Target, the transcriptional regulator MraZ from a Deltaproteobacteria bacterium (possibly a single domain): MARGRFTHSMDDKGRVSIPAVLRTELQEQDERPPILTNLVDCPAVGLFSHDRWLEIEQRLANMSQMQPEISSLQRMLVSGAVEAPIDGQGRILIPPHLREHAGLERELTIAGVGRRIEIWDKARFDEELGAIRERGREVSTVAAELGL

Starting binder, an antibody Fv with heavy and light variable domains: VH: EVQLQESGPSLVKPSQTLSLTCSVTGDSVTSGFWSWIRKFPGNKLEYMGYIWGRGTTNYHPSLKSRISITRDTSKNQHYLQLSSVTTEDTATYYCANLLKFYWGEGTLVTVSA VL: DIVLTQSPATLSVTPGDSVSLSCRASQSVDNLLHWYQQKSHESPRLLIKYATTLESGIPSRFSGSGSGTDFTLSINSVETEDFGMYFCQQNFPDPFTFGGGTKLEIK

The site includes strand residues R5 to H8 and S17, the I18–P19 loop, and helix residues A20, V21, R23 and T24. An acidic loop from Q27 to E31 and another loop bearing I86, G88, Q89 and G90 complete it. Target residues have no prefix, while binder residues take H: or L: and are numbered sequentially along each chain, not by an antibody scheme.

At the start, the heavy chain meets the helix and the acidic loop, and the light chain covers the strands and reaches the helix too. All structures and binding outcomes here are computed, and none is measured. Each mutant is made from, and compared with, the current lead, meaning the best design so far.

## H:Y50N

H:Y50, in CDR-H2, hydrogen-bonds to R23 on the target helix. With asparagine in its place, predicted affinity is severely compromised, and the starting design stays the current lead.

The mutant has no reliable pose, so its contacts cannot be read. Asparagine can form hydrogen bonds, but it is much shorter than tyrosine and probably cannot reach the arginine.

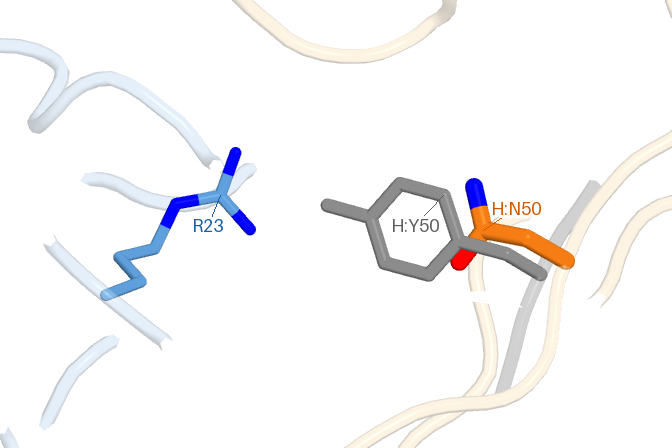
H:Y50N beside R23, with the old side chain gray, the new one orange and target residues blue. Only one of the repeated predictions is pictured each time, with dashes for its possible hydrogen bonds; some don't hold up in repeat predictions, and the text doesn't count them.

## H:G53E

H:G53, also in CDR-H2, only grazes Q27 and E28. Against the target, the glutamate mutant is predicted to perform far worse than the current lead and is dropped.

The model cannot settle on a complex. The mutation puts a side chain where there was none and brings negative charge toward an acidic loop, so crowding and repulsion are both plausible.

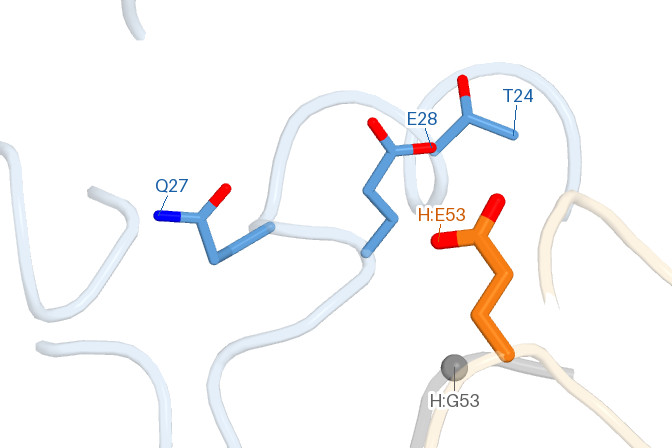
H:G53E with target residues T24, Q27 and E28.

## L:F92I

L:F92, in CDR-L3, rests against H8, S17 and P19. Changing it to isoleucine greatly destabilizes the modelled complex, so the phenylalanine stays.

No dependable binding geometry emerges. Isoleucine is still hydrophobic, which suggests that shape matters here: a flat ring can lie against histidine and proline in a way that a short, branched chain cannot.

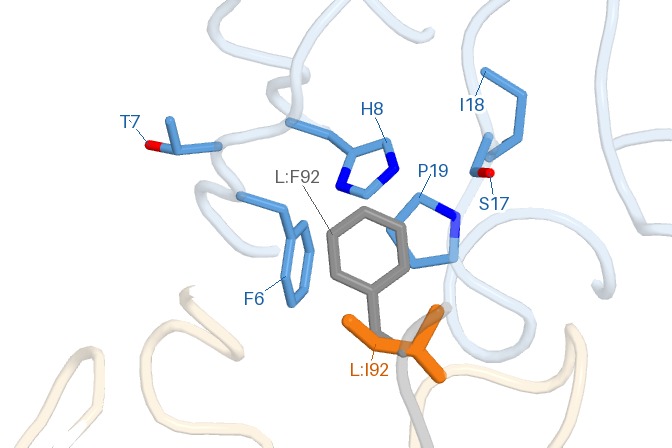
L:F92I laid onto the earlier design's pose, with F6, T7, H8, S17, I18 and P19.

## H:S31R

H:S31, in CDR-H1, makes only marginal contact with E28 and Q29. Arginine here improves predicted affinity, and this mutant becomes the current lead.

H:R31 merely brushes E28 and forms no salt bridge. Elsewhere, H:W52 loses its packing against I86 and L:L32 loses V21. A positive charge might suit the acidic loop at a distance, but the contacts do not explain the gain.

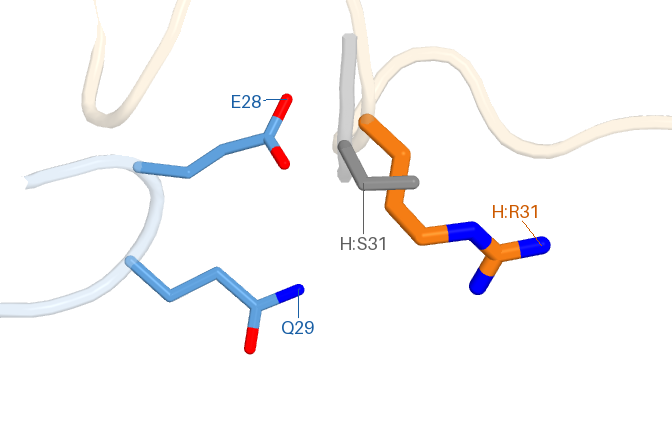
H:S31R with target residues E28 and Q29.

## L:D30T/L:D94E

L:D30, in CDR-L1, packs against F6 and hydrogen-bonds to the T7 backbone. L:D94, in CDR-L3, forms a salt bridge with R23 and in the current lead also touches Q89. The double mutant is predicted to outperform that lead, and both mutations are carried forward.

L:T30 keeps F6 but gives up the hydrogen bond, while L:E94 keeps the salt bridge without the Q89 contact. The longer glutamate may meet R23 more comfortably, or removing a charge beside F6 may help. No new contact accounts for the gain, and neither mutation can take the credit alone.

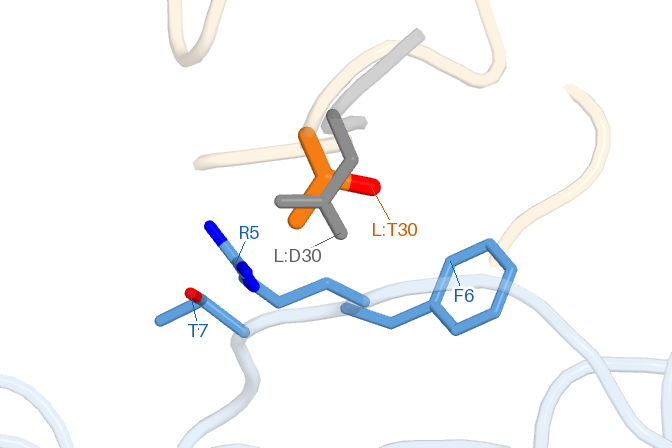
L:D30T with target residues R5, F6 and T7.

## H:R31S

This mutation restores the original serine at H:31, where arginine lightly touches E28. The modelled complex is about as stable as before, and the current lead keeps H:R31.

Serine makes the same faint contact. The arginine's earlier benefit therefore does not show up alongside the new light-chain residues, which is a reason to doubt that the interface depends on this charge.

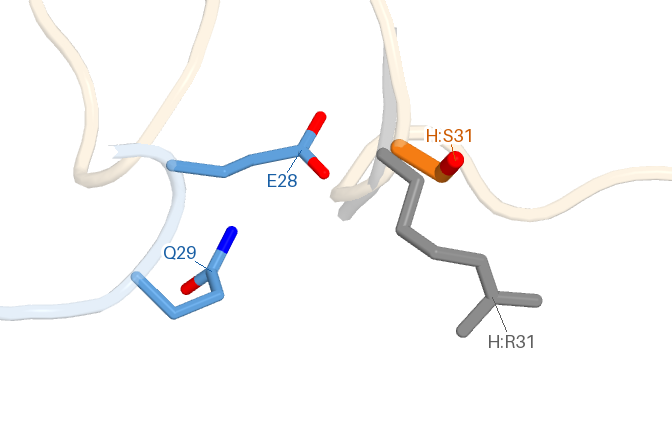
H:R31S with target residues E28 and Q29.

## L:F92S

Serine now replaces the L:F92 ring that lies on H8, S17 and P19. Predicted affinity falls sharply, and the mutation is discarded.

The complex cannot be placed with confidence. A small, polar side chain would leave most of this patch uncovered, which fits the inference from isoleucine that it needs a broad ring.

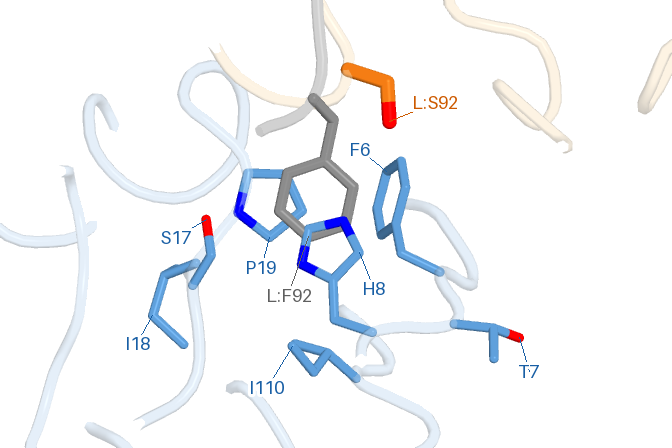
L:F92S with target residues F6, T7, H8, S17, I18, P19 and I110.

## H:G53L

In the current lead, H:G53 sits at the edge of contact with E28 and Q29. The leucine mutant is predicted to perform worse against the target, so glycine is retained.

H:L53 does pack against Q27 and E31, but its neighbours pay for it. H:T30 loses its backbone hydrogen bond to Q29, H:W52 loses Q27, and H:R54 loses a backbone-to-backbone hydrogen bond with E28. Any sizeable side chain here probably pushes the loops apart, and added charge may explain why glutamate fares worse still.

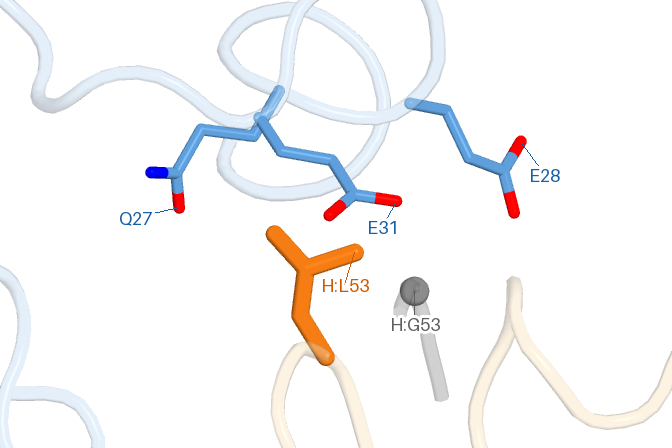
H:G53L with target residues Q27, E28 and E31.

## H:N58S/L:F92T

H:N58, in CDR-H2, hydrogen-bonds to the G88 backbone, and L:F92 covers H8, S17 and P19. Together the two mutations strongly destabilize the predicted complex, and neither is kept.

There is no trustworthy pose to inspect. Serine may be too short to reach G88, but the other L:F92 mutants suggest that losing the ring could be enough by itself. The importance of H:N58 remains open.

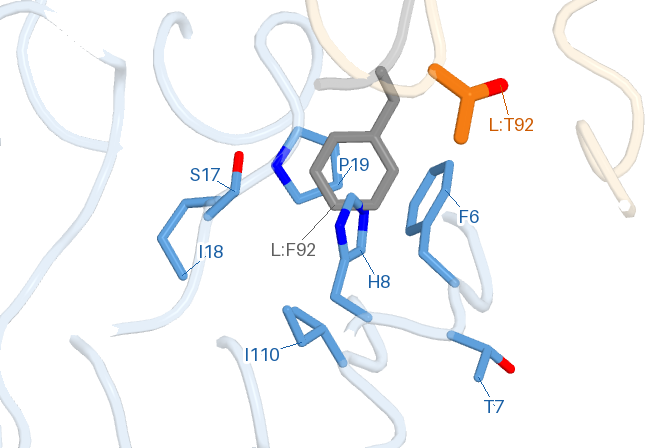
L:F92T with target residues F6, T7, H8, S17, I18, P19 and I110.

## H:F33W/H:Y50E

H:F33, in CDR-H1, packs against A20 and T24 on the helix, while H:Y50 hydrogen-bonds to R23. The pair of mutations badly compromises predicted affinity, leaving the current lead in place.

The prediction gives no firm arrangement of the partners. Glutamate might seem a natural partner for R23, but like asparagine it lacks tyrosine's reach and ring. Tryptophan may also crowd the helix, though the two effects cannot be separated.

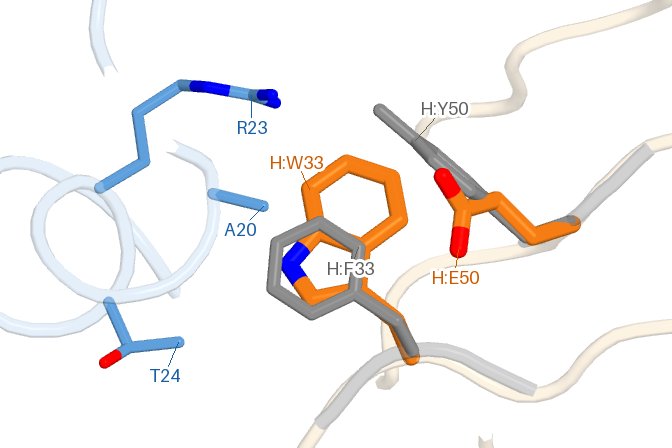
H:F33W/H:Y50E laid onto the earlier design's pose, with A20, R23 and T24.

## H:T30Y

H:T30, in CDR-H1, takes part in a backbone hydrogen bond with Q29. The tyrosine mutant is expected to bind far more weakly than the current lead and is set aside.

Its pose is too uncertain to interpret. A backbone bond need not depend on the side chain, so its loss is not an obvious explanation. The large ring may instead obstruct the approach to the target or disturb CDR-H1.

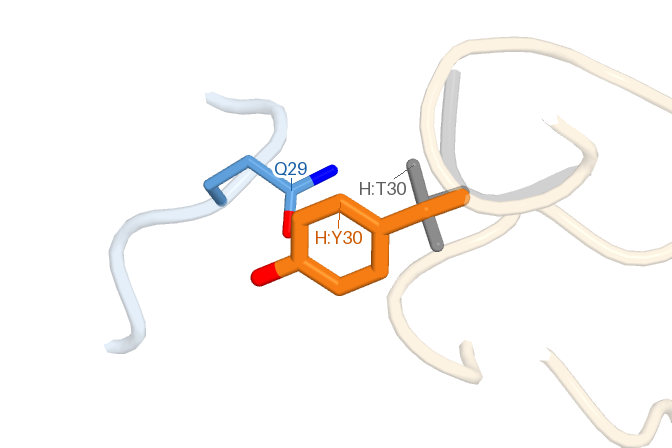
H:T30Y laid onto the earlier design's pose, beside Q29.

## L:T30N

L:T30 packs against F6 and has no hydrogen bond to the target. Asparagine at this position stabilizes the modelled complex, and the mutant takes over as the current lead.

L:N30 keeps F6, regains the hydrogen bond to the T7 backbone, and also bonds to the T7 side chain. L:L32 recovers V21, while H:T30 loses its bond to Q29. The amide probably suits this strand because it can both donate and accept hydrogen bonds, without the charge of the original aspartate.

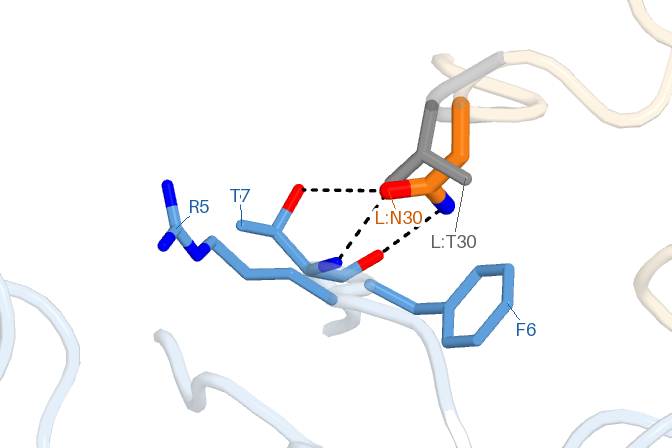
L:T30N with target residues R5, F6 and T7.

## L:Q27L/L:N30W

Both positions lie in CDR-L1, where L:Q27 skims H8 and L:N30 packs against F6 and hydrogen-bonds to T7. Predicted affinity is heavily compromised, and both mutations are dropped.

L:L27 has no consistent contact with the target. L:W30 packs against F6 and T7 but loses the hydrogen bonds, and H:G32 gains a backbone bond to the target's Q27. Trading a polar fit for bulk at L:30 is a likely cause, although a contribution from L:Q27L cannot be excluded.

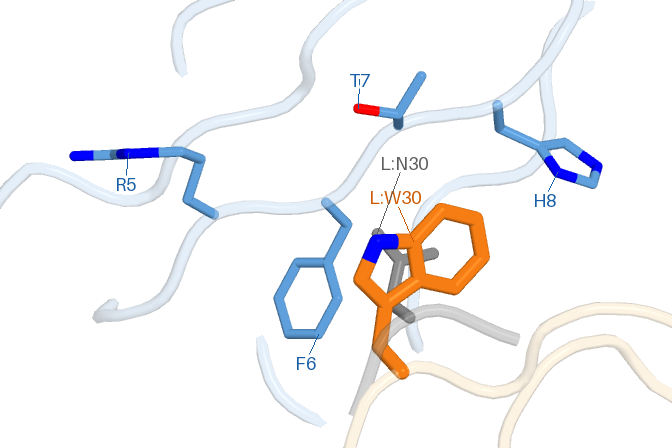
L:N30W with target residues R5, F6, T7 and H8.

## L:Y50F

L:Y50, in CDR-L2, has only glancing contact with V21. Against the target, the phenylalanine mutant is predicted to perform on par with the current lead, which keeps its tyrosine.

L:F50 touches V21 just as lightly. The hydroxyl apparently contributes little at this edge of the interface.

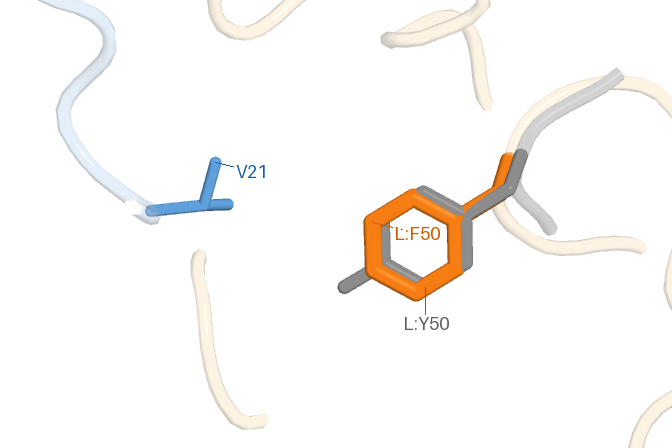
L:Y50F beside target residue V21.

## H:T30S

In the current lead, H:T30 only brushes E28. Serine leaves the stability of the predicted complex essentially unchanged and is not carried forward.

H:S30 makes a similarly faint contact, with Q29. Taken with the tyrosine mutant, this suggests that the position tolerates small side chains but not a bulky ring.

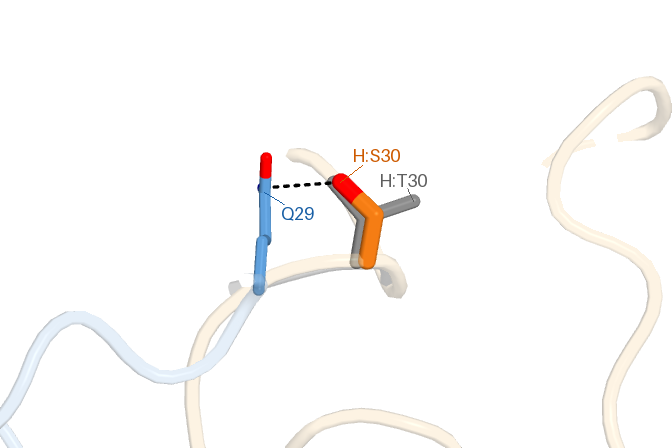
H:T30S beside target residue Q29.

## The final design and what the target wants

The best design overall carries H:S31R/L:D30N/L:D94E. It has a confidently modelled interface and is predicted to bind far better than the starting design.

Final sequence: VH: EVQLQESGPSLVKPSQTLSLTCSVTGDSVTRGFWSWIRKFPGNKLEYMGYIWGRGTTNYHPSLKSRISITRDTSKNQHYLQLSSVTTEDTATYYCANLLKFYWGEGTLVTVSA VL: DIVLTQSPATLSVTPGDSVSLSCRASQSVNNLLHWYQQKSHESPRLLIKYATTLESGIPSRFSGSGSGTDFTLSINSVETEDFGMYFCQQNFPEPFTFGGGTKLEIK

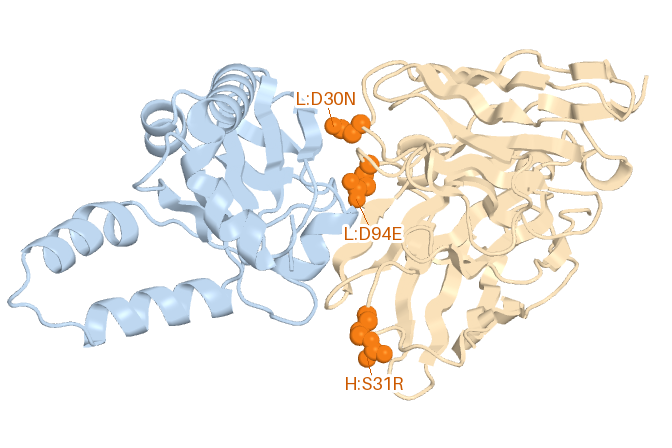
The whole final complex, with the target pale blue, the binder pale orange and side chains that differ from the start as orange spheres.

On the strand side, the predictions favor an aromatic ring at L:92, covering H8, S17, I18 and P19. They also favor a compact amide at L:30 that packs against F6 and hydrogen-bonds to T7.

At the helix, they favor meeting R23 with tyrosine at H:50 and an acid at L:94, where the final glutamate also touches Q89. H:W52 packs against R23, while H:F33, H:L99 and L:L32 cover the neighbouring helix surface. H:R54 lies against D30 and E31, H:G32 bonds to E28, and H:N58 bonds to G88. Of these positions, only H:50 is tested on its own.

Beside the acidic loop, the predictions favor leaving room, with glycine at H:53 and a small residue at H:30. Serine can stand in at H:31 and phenylalanine at L:50. The changes to avoid are removing the rings at L:92 or H:50, adding bulk or negative charge at H:53, and placing a large aromatic at H:30 or, probably, L:30.